Researcher: The target is a STAS/SEC14 domain-containing protein from Bacteroidota.

Target sequence: MNLYKNEFKNFDGMIYLNDEKVCIIYLKQKTTAYIAVEGFVDSATVRKLMMKTVELCSKMNVKSLLVDSSKLEVLRDEDVKWILQEVYPRFKLLPLKKIAYIKPGNTFGEISMKKLIPKNTSREFKQFSCIEEAEKWTYKSFNKINSSL

Starting minibinder: DMEELARIYHKLRTTDLSLDELMSYMNQVKEVINRMKRKGSSEEDIDEAWAVLNALFLRYAVKPWRMGL

Modelled complex:
Amino acid sequence: MNLYKNEFKNFDGMIYLNDEKVCIIYLKQKTTAYIAVEGFVDSATVRKLMMKTVELCSKMNVKSLLVDSSKLEVLRDEDVKWILQEVYPRFKLLPLKKIAYIKPGNTFGEISMKKLIPKNTSREFKQFSCIEEAEKWTYKSFNKINSSL
Amino acid sequence: DMEELARIYHKLRTTDLSLDELMSYMNQVKEVINRMKRKGSSEEDIDEAWAVLNALFLRYAVKPWRMGL
Repeated sequence: MNLYKNEFKNFDGMIYLNDEKVCIIYLKQKTTAYIAVEGFVDSATVRKLMMKTVELCSKMNVKSLLVDSSKLEVLRDEDVKWILQEVYPRFKLLPLKKIAYIKPGNTFGEISMKKLIPKNTSREFKQFSCIEEAEKWTYKSFNKINSSL
Repeated sequence: DMEELARIYHKLRTTDLSLDELMSYMNQVKEVINRMKRKGSSEEDIDEAWAVLNALFLRYAVKPWRMGL
């Protein structure tokens, strides 16, 4: 953590949240927020993650959100309900255009995340099995250099 | 410049890069971007370079967090 902080400034990146099981990283050049949630997360931690995500997306006019739940074990049902009730109305007001989910690798994590998938939105939404495909779709990039190998 | 980006992106996709390797590649891509700007490369090509840099930076930021560092 501390040894690489100066390098974040050199590359126009920012760690917005860094806790044991959650993190938020802002990528200025693509106006993208990356959030990760791993393992078993208590209610206070997941709710902090979500409110900090709304804060960042609003403050920086984030256009794209990468949600890395690949190592999530499960979310509590009361936290899923809280996110739907308290966070999603705030998301509706954001200029966010794209959301890419990276799926959990287990059944309970996947079920938790499916409950959070929006059904009726004008926002582009897509699920992926890996970060590389999520990045490719989000940035509309890597096609030219990927084909030249 | 595009060949260099392709090699770096391929390495990123196929190898679990160390923090030192990630930093080294990040610096190399910054230099590619600087060269592309000086010679007037297209915005599309420069955007490809920024995408590679962002991919490297994300892994550089996430790797120590996952390791508990």

Modeller: All structures and binding changes here are computational predictions, not measurements.

Researcher: What does Y60P, in the binder's third helix, do?

Modeller: It is predicted to bind far more weakly than the start, which remains the running best. Tyr60 lies against the target's Tyr4, Glu7 and Phe8, whereas the proline variant cannot be placed reliably. Proline removes the aromatic ring and probably distorts the helix too.

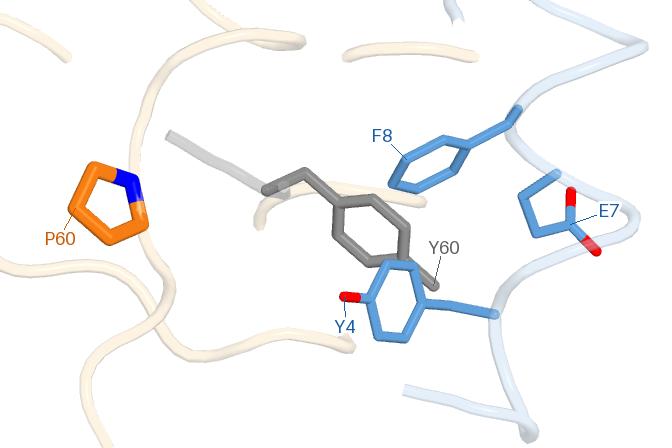
Y60P laid onto the earlier pose, with the old side chain gray, the new one orange and target Tyr4, Glu7 and Phe8 blue. In every panel, a dashed line is a polar contact in that particular model; the discussion ignores those that don't recur across predictions.

Researcher: And N27F, in the second helix?

Modeller: The modelled interaction gets stronger, making this the running best. Asn27 only grazes the target's Phe11, while phenylalanine settles against it, plausibly extending the hydrophobic cover over that ring.

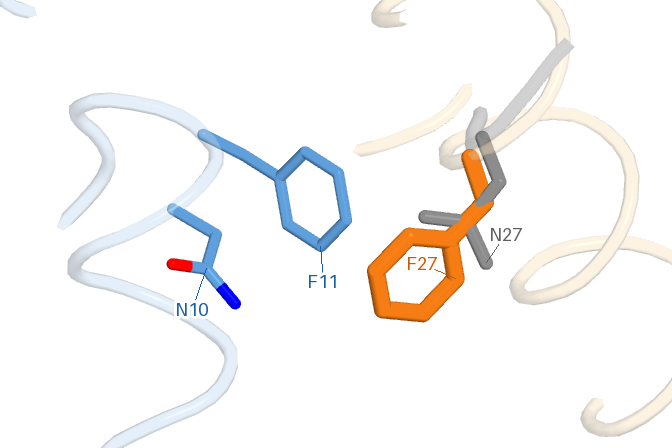
N27F beside target Asn10 and Phe11.

Researcher: What about M26I in the second helix with A55E in the third?

Modeller: That pair is predicted to bind far worse and is dropped. Isoleucine loses methionine's contact with target Phe11. Glu55 puts a negative charge beside the target's Glu132 and Glu135, where alanine makes little contact. Both repulsion and lost packing could contribute, and this step cannot separate them.

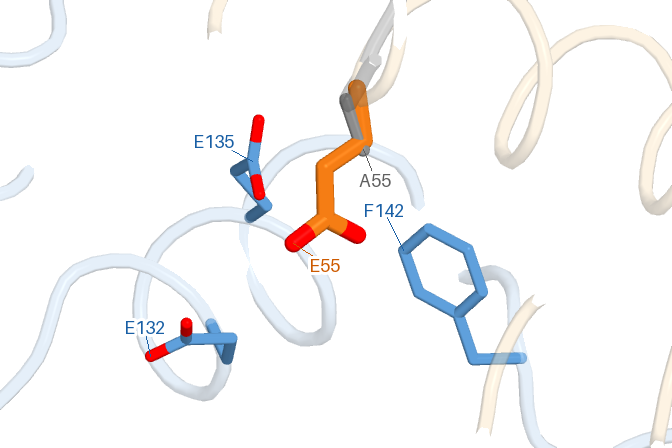
A55E with target Glu132, Glu135 and Phe142.

Researcher: How do A51W and W65F fare together in the third helix?

Modeller: They give a poorer predicted binder than the running best. Binder position 51 shifts from target Phe142 to Tyr139. Phe65 still meets the target around Val22, but lacks tryptophan's ring NH, and the hydrogen bonds to the target backbone at Asp19 and Val22 disappear. Either swap could be responsible.

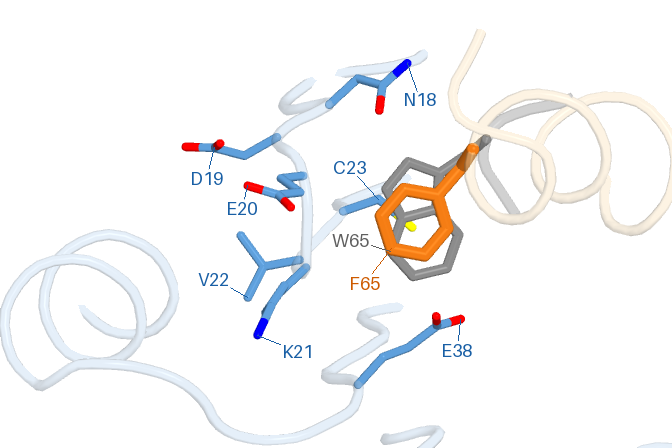
W65F near target Asp19, Val22, Cys23 and Glu38.

Researcher: And A51V alone?

Modeller: It is predicted to bind worse, so Ala51 stays. Like tryptophan, valine trades target Phe142 for Tyr139, and the binder's first helix loses contacts with target Phe142, Lys144 and Ile145. A small side chain here seems to let that stretch of target sit close.

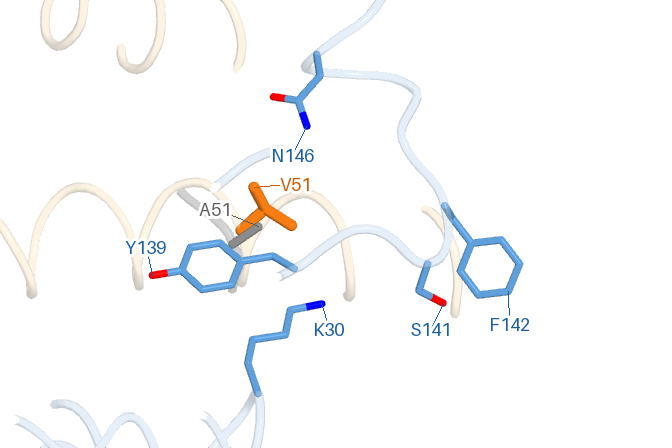
A51V with target Tyr139, Ser141 and Phe142.

Researcher: What happens with E48D, a turn earlier?

Modeller: Predicted binding is about the same, and Glu48 is retained. Glutamate touches target Ser141 and hydrogen-bonds to the backbone of Phe142, while the shorter aspartate scarcely reaches them. Those contacts appear dispensable or offset elsewhere.

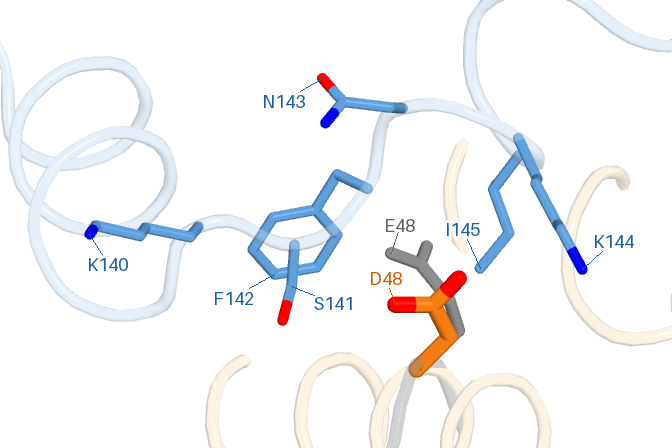
E48D alongside target Ser141, Phe142, Lys144 and Ile145.

Researcher: What about A61E, further along that helix?

Modeller: The modelled interaction becomes far weaker, and the swap is discarded. Ala61 nestles against the target's Ile15 and Ile25; with glutamate, no dependable binding arrangement emerges. A larger, charged group probably fits poorly against these hydrophobic strand residues.

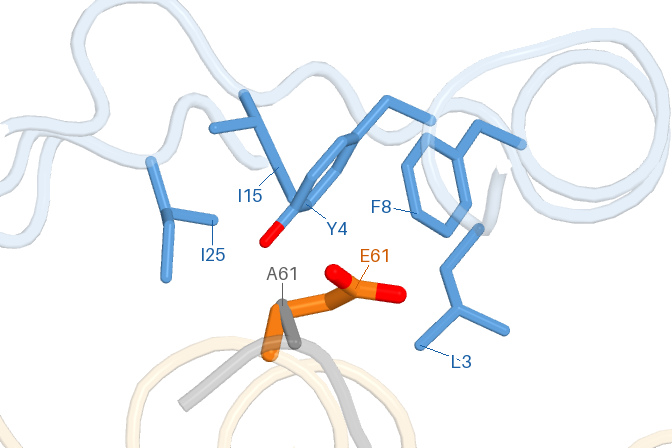
A61E laid onto the earlier pose, near target Phe8, Ile15 and Ile25.

Researcher: And P64D, near the end of that helix?

Modeller: It is predicted to bind about as well, leaving the running best unchanged. Neither proline nor aspartate keeps a steady contact with the target, which may explain the indifference.

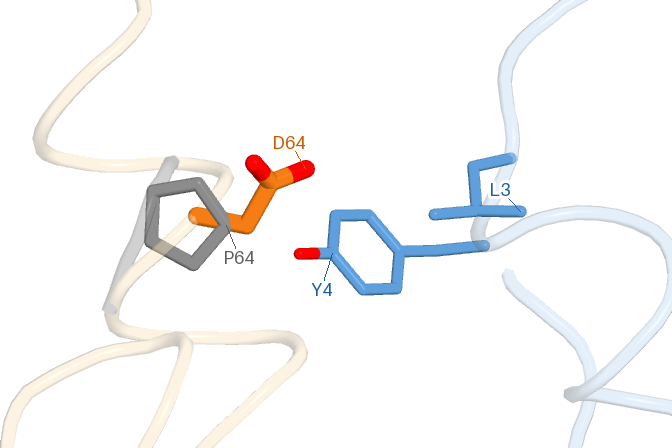
P64D with target Leu3 and Tyr4.

Researcher: What does N54D do in the middle of the helix?

Modeller: The modelled interaction holds roughly level, so Asn54 stays. Aspartate keeps the contact with target Leu27 and adds hydrogen bonds to the target backbone at Gln29 and Lys30. The contacts alone don't explain why this brings no gain.

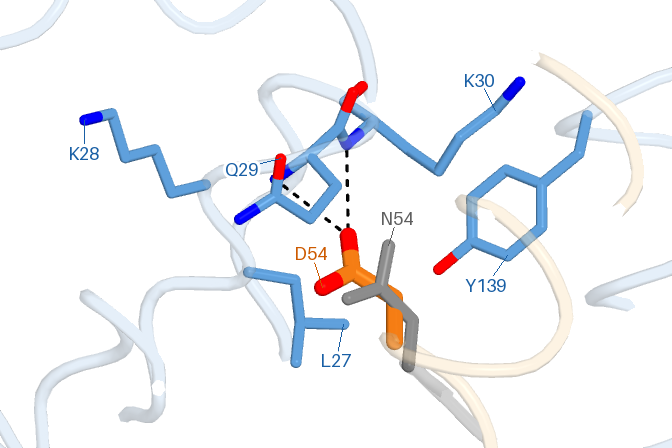
N54D beside target Leu27, Gln29 and Lys30.

Researcher: How about L5Y in the first helix with M23W in the second?

Modeller: This is a comparable predicted binder, and neither swap is kept. Tyr5 rests on target Ile145, which leucine only brushes, and Trp23 adds target Phe8 to methionine's contacts with Glu7 and Phe11. The binder's Met2 and Ala6 lose contacts, however, perhaps cancelling the gains.

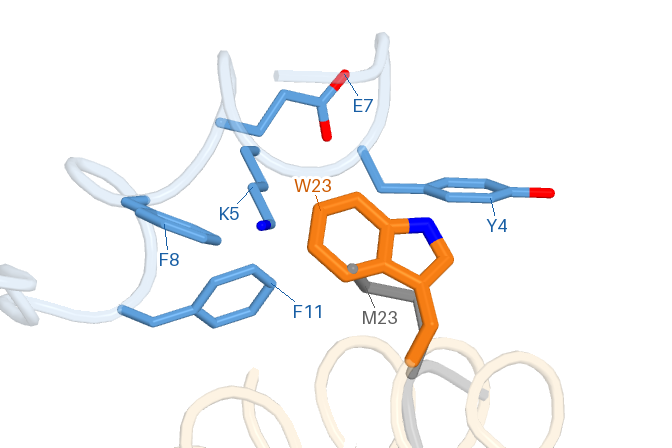
M23W near target Glu7, Phe8 and Phe11.

Researcher: What about H10R, in the first helix, with A61Q?

Modeller: The pair is predicted to bind far more weakly and is set aside. In the running best, His10 touches target Leu149 and Ala61 meets target Ile15 and Ile25; the variant has no trustworthy placement. Given A61E, crowding by polar Gln61 is a reasonable suspicion, though this step doesn't isolate it.

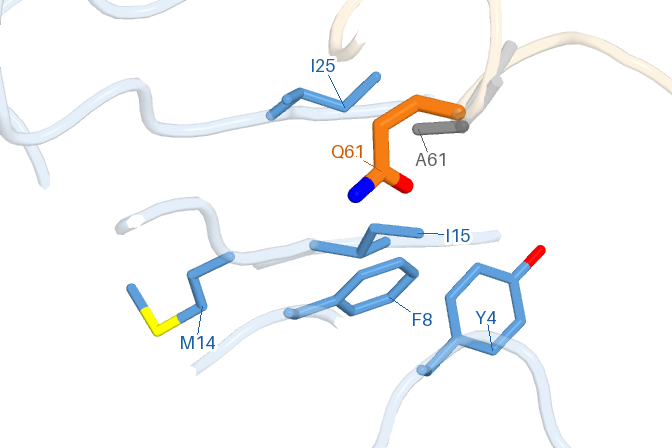
A61Q laid onto the earlier pose, near target Phe8, Ile15 and Ile25.

Researcher: And H10R with P64K?

Modeller: This combination is predicted to bind more tightly, and both swaps join N27F in the running best. Arg10 keeps the contact with target Leu149, while Lys64 forms a salt bridge to target Glu7 where proline has no steady partner. The binder's Tyr60 also gains a hydrogen bond to Glu7. Charge pairing is a plausible reason, but neither swap is tested alone. Since arginine is tolerated here, A61Q looks the likelier cause of the previous result.

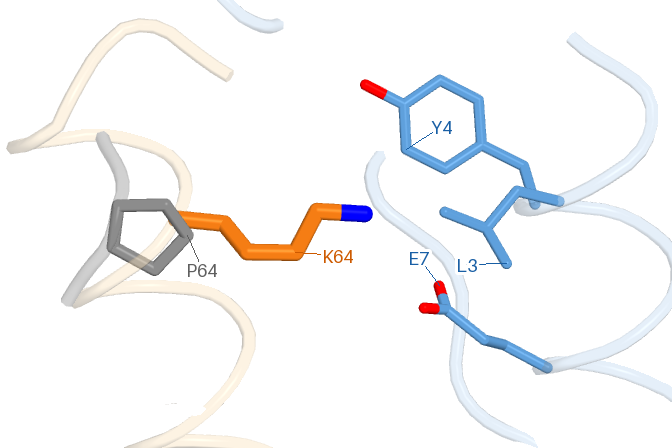
P64K with target Leu3, Tyr4 and Glu7.

Researcher: What comes of D47S, early in the third helix?

Modeller: It makes a better predicted binder and is carried forward. Serine keeps the hydrogen bond from the binder backbone to target Lys30 and adds one through its side chain. The binder's Asn54 also gains contacts with target Gln29 and Tyr139. A small hydroxyl side chain may let the helix fit this target loop more closely.

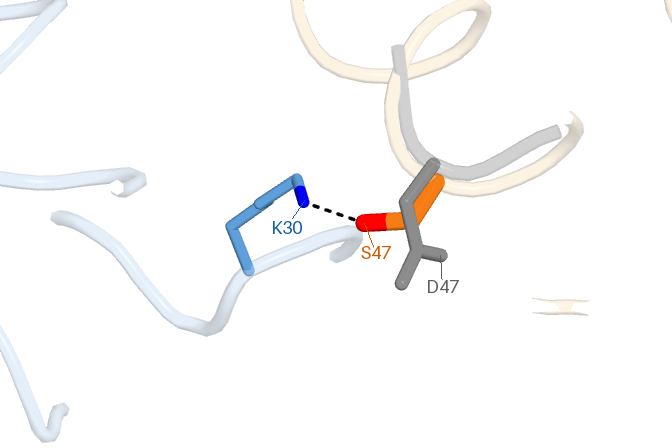
D47S beside target Lys30.

Researcher: And R66K, at the other end of that helix?

Modeller: Predicted binding hardly moves, so Arg66 remains. Both residues form a salt bridge with target Glu38 and sit near the like charge of target Lys71, so either positive side chain seems adequate.

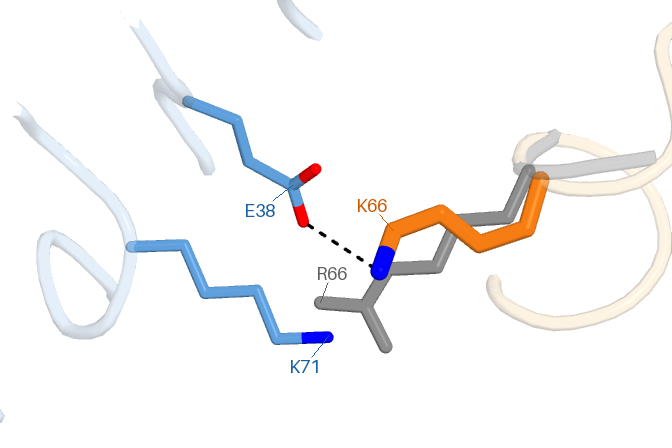
R66K with target Glu38 and Lys71.

Researcher: What if F27N and S47D restore those starting residues?

Modeller: The modelled interaction weakens, and the running best keeps Phe27 and Ser47. Asn27 has only a glancing contact with target Phe11, and Asp47 retains just its backbone hydrogen bond to target Lys30. That agrees with the earlier single swaps.

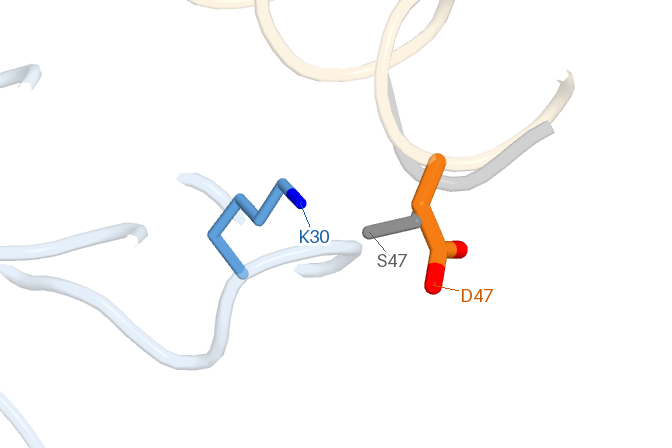
S47D beside target Lys30.

Researcher: How does S47K compare?

Modeller: It is predicted to bind worse, so serine stays. Lysine gives up the hydrogen bonds to target Lys30 and bonds to the backbone of target Tyr139 instead. A long, positive side chain may be ill suited to sitting beside another lysine.

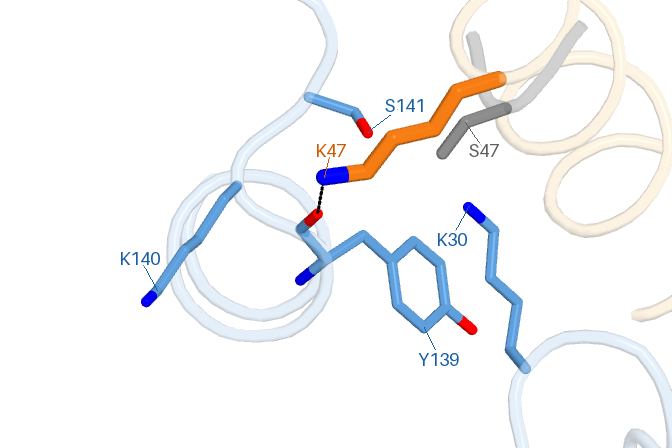
S47K near target Lys30 and Tyr139.

Researcher: What about L69M, in the binder's tail?

Modeller: It is predicted to bind about equally well and is not adopted. Leu69 hydrogen-bonds through its backbone to target Asn18, whereas methionine only skims target Met1 and Asn18. That bond apparently contributes little.

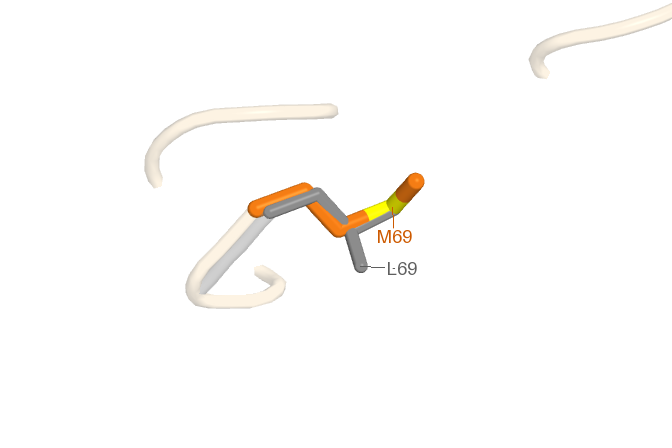
L69M, with no target residue close enough to be drawn.

Researcher: Which design is best overall?

Modeller: The one carrying H10R, N27F, D47S and P64K. It is predicted to bind far better than the start, with a confidently modelled interface.

Final sequence: DMEELARIYRKLRTTDLSLDELMSYMFQVKEVINRMKRKGSSEEDISEAWAVLNALFLRYAVKKWRMGL

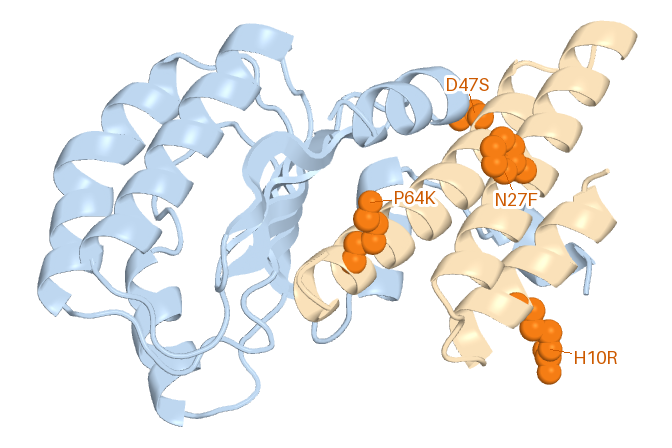
The whole final complex, with the target pale blue, the binder pale orange and side chains that differ from the start as orange spheres.

Researcher: What does this target want from a binder?

Modeller: The predictions favor a hydrophobic centre built on the binder's third helix. Phe57, Leu58 and a small Ala61 cover the target's strands around Ile25, while Met26 and an aromatic Phe27 from the second helix meet target Phe11. A small Ala51 suits target Phe142, with the first helix covering Ile145 and Leu149 nearby. The binder's Trp65 supplies both packing and hydrogen bonds, though its contribution is never isolated.

Around that centre, they favor matched polar groups: Ser47 by target Lys30, Tyr60 and probably Lys64 by target Glu7, and a positive residue at binder position 66 by target Glu38. They argue against proline at binder position 60, larger side chains at 51 or 61, aspartate or lysine at 47 and, less certainly, negative charge at 55, facing the target's Glu132 and Glu135, which already pair with the binder's Arg59.